# Editing a minibinder against a rubrerythrin-domain protein

The target is a rubrerythrin diiron-binding domain-containing protein from Chloroflexota.

Target sequence: MSSDLERASAILDKAIETEQEGLKVYEEATAKVKDPEAKEIFEILARAERGHIKMIEEVKAGDTAVYSKHEWKGNFKTEITQEIEKIGRLVLPEVANKAVDATALEAIDIGIKLEKVSIEFYTNAREQISEIGAGNLFGMLISAERTHLFFLEMKRDSMVYGT

Starting binder sequence: MSLEELKKIIIEYIEKLIKYADEEAIKLLEKFKEEIKEAKNAKELIDVFLNVIRDIELSEEAMAEARKIMQKLIEANRKEQQ

This is the structural model for those sequences.
Amino acid sequence: MSSDLERASAILDKAIETEQEGLKVYEEATAKVKDPEAKEIFEILARAERGHIKMIEEVKAGDTAVYSKHEWKGNFKTEITQEIEKIGRLVLPEVANKAVDATALEAIDIGIKLEKVSIEFYTNAREQISEIGAGNLFGMLISAERTHLFFLEMKRDSMVYGT
Amino acid sequence: MSLEELKKIIIEYIEKLIKYADEEAIKLLEKFKEEIKEAKNAKELIDVFLNVIRDIELSEEAMAEARKIMQKLIEANRKEQQ
């Protein structure tokens, strides 16, 4: 009853902390960056992190039915794809023809590091968790964080190389 | 770049990933390859290619190649909407 539940709860608490760290970075970046396209990217990422926290809290509270089914991948991917399509448009070369915003570049680099740490954390956590809903949630989070990392790196490329 | 040229680039990329993939990743990659063959436009290619990014653990080199492919897909999608 016992140490497995305590381990799962501790892992879920750490997951919330991890998402809260990312949320804080993206919210602060939104407030500080001058480049409106970078600001919009950080706003989208902050919204995604808030959604992740809600999902983790639901699993922690025992509301796991949605995450226990195979079809969760379809619904989650649709929502994330819509957010990422907006980000994809913001990294297009014709939109960005401005001086490099050093504050935005710094925030992007911090975000890239945090997303890599998060991917590693959720990968290890998924291996330690036997509860199916929480395991599937961590799979969903890995997918989301890989997407965040990918588009942060695309945005970084567009700012540095100007392509 | 035509839709068929983009499909060829993505399929070749996926086949390179399959060479190093475990059994579960191979099943996913084979599924994604079939979905690429069935895609009707650049938007559908983007949707399938994002599944590779989300579901497959990629090396730093594979991620960099994926970004170049995605740039081509985004450009093609913009042209289709003009």
């Amino acid at each position: 009853m016992s140490s497995d539940l305590e381990r799962a709860s501790a892992i879920l608490d750490k997951a919330i902390e991890t998402e809260q760290e990312g949320l804080k970075v993206y919210e602060e970046a939104t407030a500080k960056v001058k480049d409106p396209e970078a600001k919009e990217i950080f706003e989208i990422l902050a919204r995604a992190e808030r959604g992740h926290i809600k999902m983790i809290e639901e699993v922690k509270a025992g509301d796991t039915a949605v995450y226990s089914k195979h079809e969760w991948k379809g619904n989650f991917k649709t929502e994330i794809t819509q957010e990422i399509e907006k980000i994809g448009r913001l990294v297009l070369p014709e939109v960005a023809n401005k001086a490099v915003d050093a504050t935005a570049l710094e925030a992007i680099d911090i975000g890239i590091k945090l997303e890599k740490v998060s991917i590693e954390f959720y990968t290890n956590a998924r291996e330690q968790i036997s509860e199916i809903g929480a395991g599937n949630l961590f799979g969903m989070l890995i997918s989301a964080e890989r997407t965040h990392l990918f588009f942060l790196e695309m945005k970084r490329d567009s700012m540095v190389y100007g392509t | 770049m035509s839709l068929e040229e983009l499909k060829k680039i993505i399929i070749e990329y996926i086949e390179k990933l399959i060479k190093y993939a475990d059994e579960e990743a191979i099943k996913l990659l084979e599924k994604f390859k079939e979905e690429i063959k069935e895609a009707k436009n650049a938007k559908e290619l983007i949707d399938v290619f994002l599944n590779v990014i989300r579901d497959i653990e990629l090396s730093e080199e594979a991620m960099a190649e994926a970004r170049k492919i995605m740039q081509k897909l985004i450009e093609a999608n913009r042209k289709e909407q003009q």

Every structure and binding outcome here comes from computation, not from experiment.

## Binder helices 3 and 4

Problem: Are p.Ile53Trp, p.Arg67Asn and p.Arg78His together harmful or helpful to the starting binder?

Solution: Very harmful, the prediction says, so the start remains the incumbent, the best design so far. In it, binder Ile53 rests on target Phe150, while binder Arg67 forms salt bridges with target Glu153 and Asp157, and binder Arg78 with target Glu94. The new design cannot be placed reliably. Added bulk and lost charge are both plausible causes.

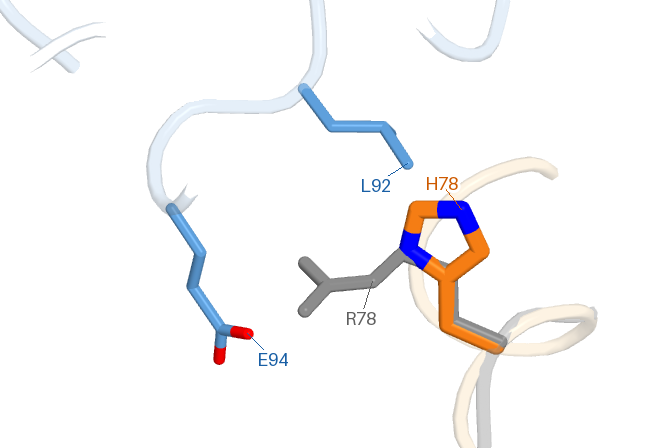
The p.Arg78His edit beside target Leu92 and Glu94, with the old side chain gray, the new one orange and target residues blue. These views use one predicted model apiece and draw its polar contacts as dashes; a bond that most other predictions lack is treated as absent in the text.

Problem: Does p.Ala66Leu make the binder bind the target better?

Solution: No, predicted binding is worse, and the incumbent stays. Binder Ala66, on helix 4, sits against target Phe150, whereas leucine only grazes that ring. Binder Arg54 also loses its packing against target Thr147. A larger side chain may hold the helices apart.

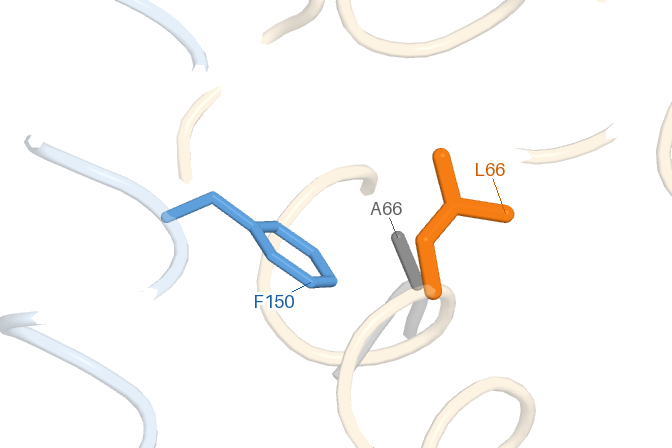
The p.Ala66Leu edit beside target Phe150.

Problem: Are p.Ala66Tyr, p.Arg67Asn and p.Met70Lys together expected to enhance or reduce affinity?

Solution: They are expected to reduce it greatly, and are dropped. All three original side chains touch target Phe150, and binder Arg67 and Met70 also meet target Met154. No dependable complex emerges. Crowding, lost salt bridges and a charge on a hydrophobic patch could each contribute.

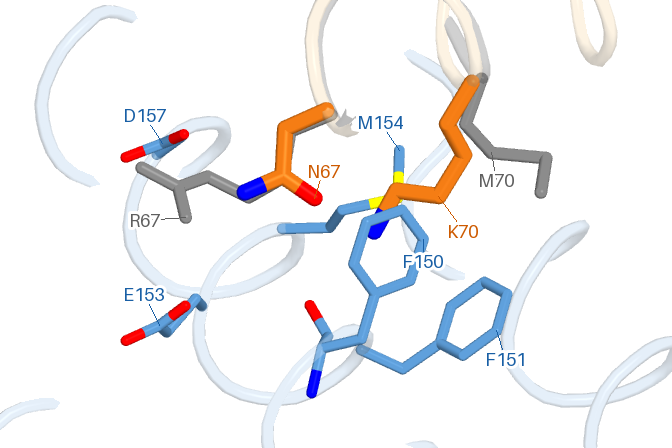
The p.Arg67Asn and p.Met70Lys edits with target Phe150, Glu153, Met154 and Asp157.

Problem: How do p.Leu50Phe and p.Ile53Asp change binding to the target?

Solution: They sharply erode predicted binding, so neither is kept. On helix 3, binder Leu50 lies against target Ile84 and Phe151, and binder Ile53 against target Phe150. The new contacts are uncertain, but burying aspartate beside an aromatic ring is probably costly, and phenylalanine may be too large.

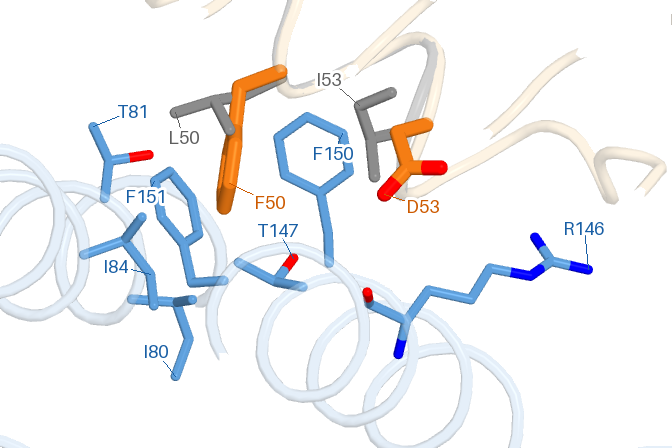
The p.Leu50Phe and p.Ile53Asp edits with target Ile84, Phe150 and Phe151.

## The end of binder helix 3, and position 67

Problem: Suppose p.Asp55Glu and p.Glu57Gln were present. Would this be a poorer binder?

Solution: Yes, a poorer one as modelled, and the incumbent stands. Old and new side chains alike only brush the target around its Arg146. Nearby, binder Arg54 loses a hydrogen bond to target Thr81 and a backbone hydrogen bond with target Ser143, suggesting an indirect cost.

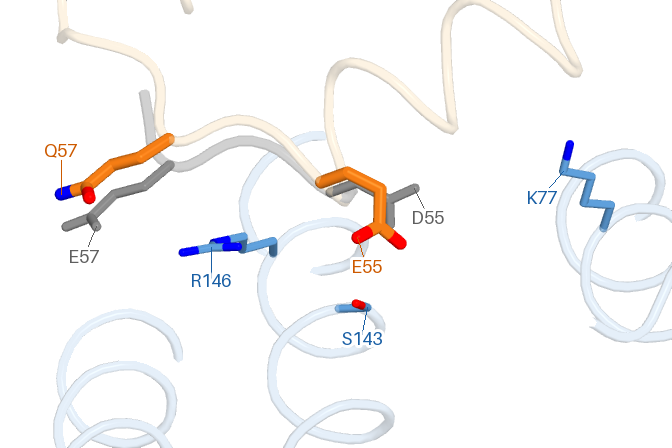
The p.Asp55Glu and p.Glu57Gln edits with target Lys77, Ser143 and Arg146.

Problem: Is the pairing of p.Glu30Lys and p.Ile53Phe harmful or helpful?

Solution: Harmful, by prediction, so both are discarded. Binder position 30 makes no lasting target contact either way. Binder Phe53 meets target Phe150 as isoleucine does, but binder Arg54 loses hydrogen bonds with target Thr81 and Ser143 and packing with target Thr147. The bulkier ring may unsettle its neighbor.

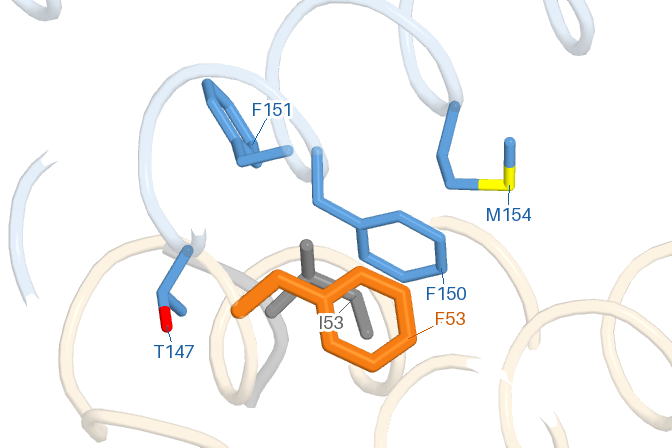
The p.Ile53Phe edit with target Thr147, Phe150, Phe151 and Met154.

Problem: Do p.Arg54Lys, p.Asp55Glu and p.Arg67Lys make the binder bind better?

Solution: No, computed binding falls, and the incumbent is unchanged. Binder Lys67 preserves arginine's packing and salt bridges. Binder Lys54, however, gives up the hydrogen bonds with target Thr81 and Ser143, and binder Glu60 loses its salt bridge to target Lys116. Conserving charge seems insufficient to conserve this polar network.

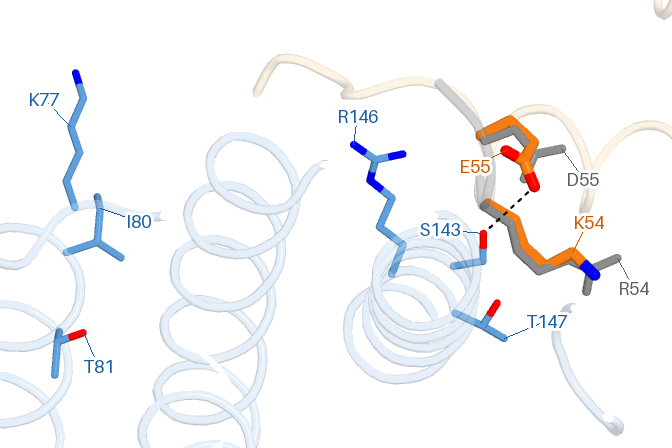
The p.Arg54Lys and p.Asp55Glu edits with target Thr81, Ser143, Arg146 and Thr147.

Problem: Is p.Arg67Tyr expected to be affinity-enhancing or affinity-reducing?

Solution: It is expected to be strongly reducing, and is rejected. Binder Arg67 lies across target Phe150 and Met154 while pairing with target Glu153 and Asp157. This edit alone leaves no reliable bound arrangement, which suggests that the site needs a flexible, positively charged side chain.

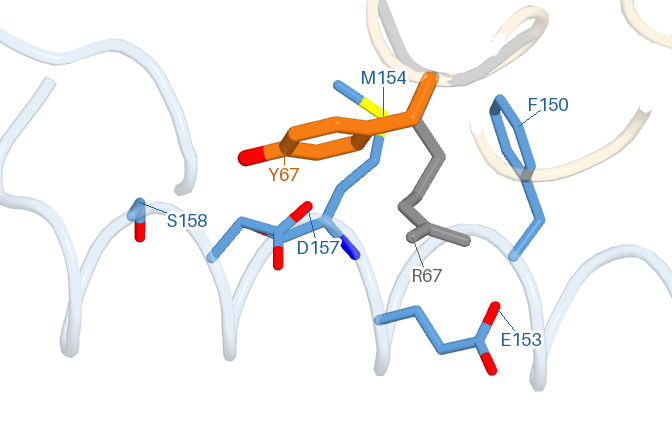
The p.Arg67Tyr edit with target Phe150, Glu153, Met154 and Asp157.

## The interface edges and binder position 53

Problem: What do p.Gln71Arg and p.Asn77Glu do to binding?

Solution: They boost predicted binding, and this design becomes the incumbent. Binder Gln71 hardly reaches target Met154, whereas arginine settles against Leu92 in a target loop. Binder position 77 has no persistent contact before or after, and binder Arg54 lets go of target Thr81 and Thr147. The new loop contact may explain the gain, but neither edit is tested alone.

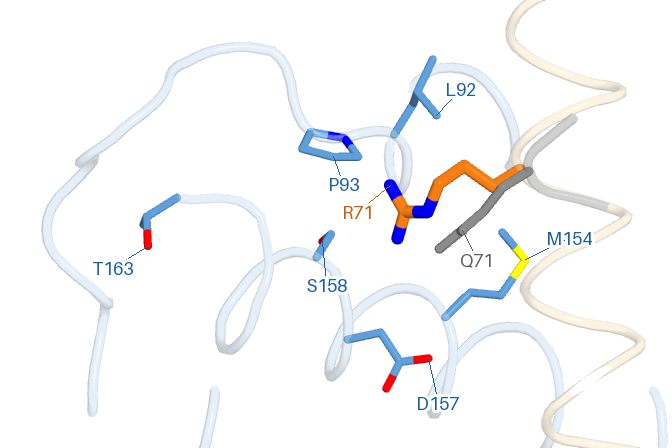
The p.Gln71Arg edit with target Leu92, Pro93, Met154 and Thr163.

Problem: Suppose p.Lys16Glu, p.Ile53Leu and p.Glu75Ala were added. Would the binder become poorer?

Solution: Yes, it is predicted to be poorer, so none carries forward. Binder position 16 has no stable target contact, binder Leu53 still meets target Phe150, and binder Ala75 loses a faint touch on target Leu92. Target Arg146 gains packing from binder Glu57 but loses its backbone hydrogen bond with binder Arg54, perhaps reflecting a shift of helix 3.

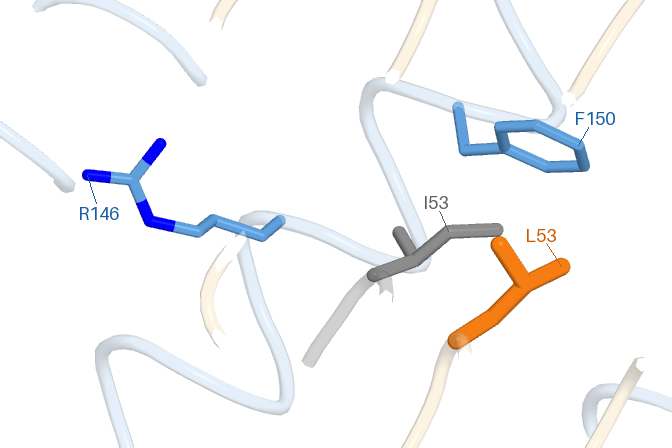
The p.Ile53Leu edit with target Arg146 and Phe150.

Problem: Are p.Asn51Tyr, p.Ile53Thr and p.Glu60Arg harmful or helpful?

Solution: Very harmful, as computed, and the incumbent holds. Binder Arg60 loses glutamate's salt bridge to target Lys116, and the bridge from binder Lys43 to target Glu85 also goes. Binder Tyr51 loses a glancing contact with target Lys77. Binder Thr53 still touches target Phe150, with less hydrophobic surface. Lost charge pairing and thinner packing may both matter.

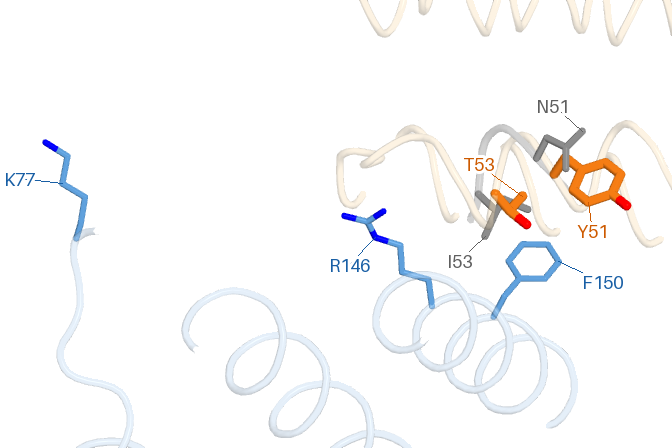
The p.Ile53Thr and p.Asn51Tyr edits with target Lys77, Arg146 and Phe150.

## Along the target helix from Ser143 to Met154

Problem: Does p.Arg54Gln improve binding to the target?

Solution: Yes, predicted binding goes up, making this the incumbent. Binder Arg54 sits near the similarly charged target Lys77. Glutamine removes that pairing, keeps the backbone hydrogen bonds with target Ser143 and Arg146, and adds a hydrogen bond to target Thr147. These gains apparently outweigh a lost hydrogen bond from binder Arg78 to the backbone of target Arg89.

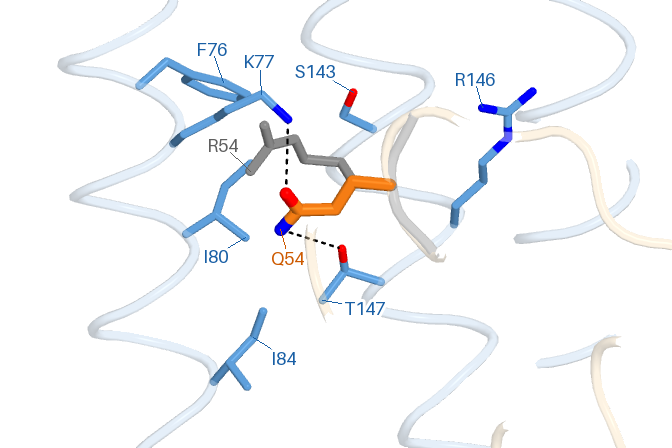
The p.Arg54Gln edit with target Lys77, Ser143, Arg146 and Thr147.

Problem: Should p.Leu50Phe with p.Glu60Gly be expected to raise or lower affinity?

Solution: A large drop is expected, and the pair is set aside. Binder Phe50 keeps leucine's partners and adds target Ile80, Thr147 and Phe150, while binder Gly60 forfeits the salt bridge to target Lys116. The wider contact may amount to crowding, and glycine may also loosen helix 4. This design cannot separate those effects.

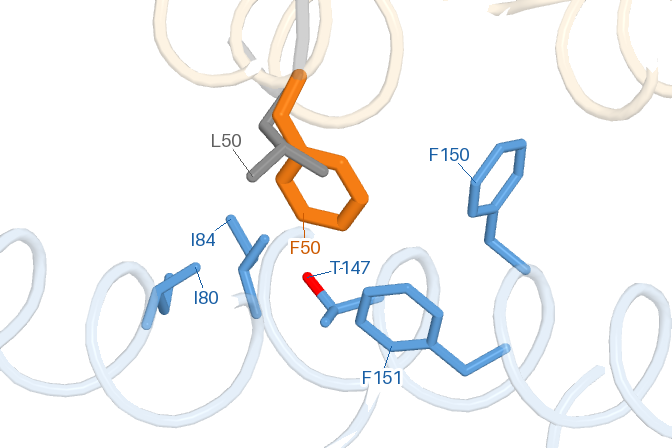
The p.Leu50Phe edit with target Ile80, Ile84, Thr147, Phe150 and Phe151.

Problem: How do p.Gln54Tyr, p.Ala66Ile and p.Met70Tyr alter binding?

Solution: They severely erode modelled binding, leaving the incumbent in place. Binder Gln54 supplies hydrogen bonds, and binder Ala66 and Met70 cover target Phe150. With all three enlarged, no trustworthy complex is found, possibly because these close-fitting sites lack room.

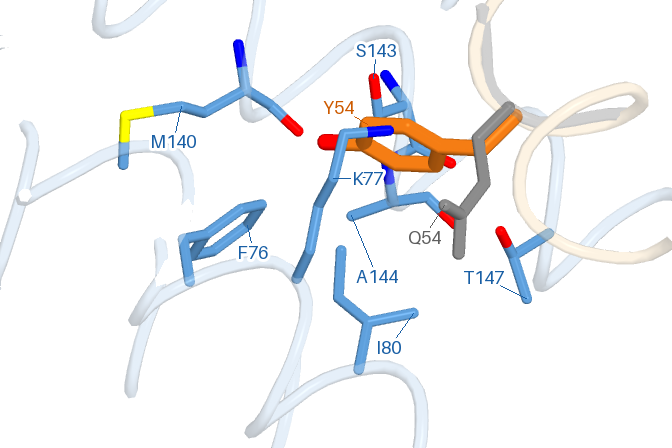
The p.Gln54Tyr edit with target Phe76, Lys77, Ser143 and Thr147.

Problem: Suppose the incumbent carried p.Lys43Asn, p.Ile53Thr and p.Met63Leu. Would it bind more poorly?

Solution: Yes, far more poorly by prediction, so the edits are dropped. Binder Lys43 pairs with target Glu85, and binder Ile53 and Met63 press on target Phe150. The new design's placement is unresolved. It removes a charge and reshapes the cover over that ring, and either could be responsible.

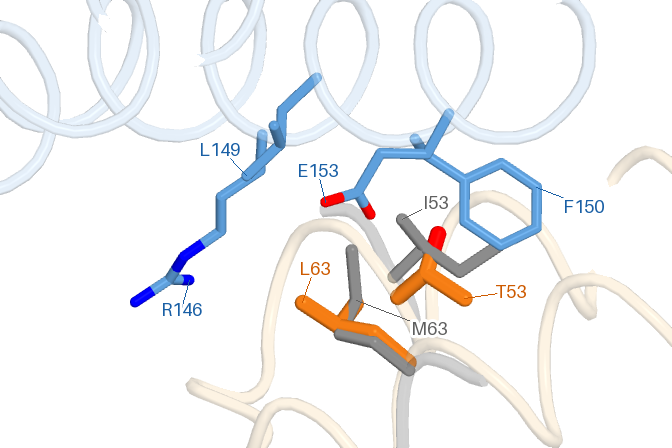
The p.Met63Leu and p.Ile53Thr edits with target Arg146, Leu149, Phe150 and Glu153.

Problem: Are p.Glu30Lys, p.Met63Arg and p.Ile74Leu harmful or helpful?

Solution: Helpful, the prediction says, and all three join the incumbent. Binder Arg63 retains methionine's contact with target Phe150, reaches target Leu149 and forms a salt bridge with target Glu153, despite approaching target Lys116. Binder Leu74 keeps contact with target Leu92 and adds target Gly88, while binder Lys30 makes no lasting contact. Elsewhere, binder Glu75 now rests on target Leu92, and binder Arg71 loses a hydrogen bond to the backbone of target Thr163. The new bridge and packing plausibly help, though no edit is isolated.

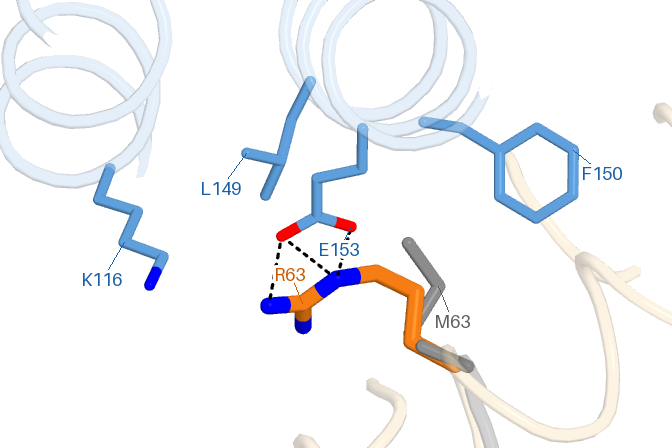
The p.Met63Arg edit with target Lys116, Leu149, Phe150 and Glu153.

## The whole interface

This last incumbent is the best design overall, predicted to bind far better than the start. It carries p.Glu30Lys, p.Arg54Gln, p.Met63Arg, p.Gln71Arg, p.Ile74Leu and p.Asn77Glu.

Final binder sequence: MSLEELKKIIIEYIEKLIKYADEEAIKLLKKFKEEIKEAKNAKELIDVFLNVIQDIELSEEARAEARKIMRKLLEAERKEQQ

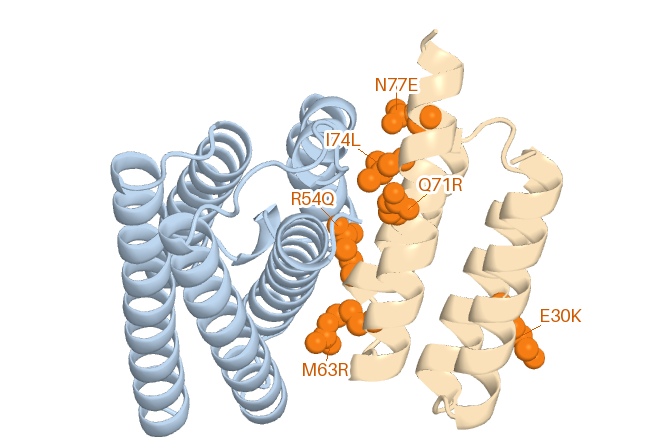
The final complex, with the target pale blue, the binder pale orange and side chains that differ from the start as orange spheres.

The predictions favor a snug hydrophobic cover over target Phe150, Phe151 and Met154, built from binder Leu50, Ile53, Met70 and a small Ala66. Around it they favor complementary charges: long, positive side chains at binder positions 63 and 67 for the acidic patch of target Glu153 and Asp157, and binder Glu60 for target Lys116. Neutral glutamine suits binder position 54, hydrogen bonding near the positive target Lys77. Binder Arg71 and Leu74, each introduced alongside other edits, extend the packing to target Leu92.

The predictions most clearly disfavor leucine at binder position 66 and tyrosine at 67. Combined edits also caution against replacing binder Ile53 or Glu60, putting lysine at binder position 70, or adding aromatic bulk at binder positions 50, 54, 66 and 70.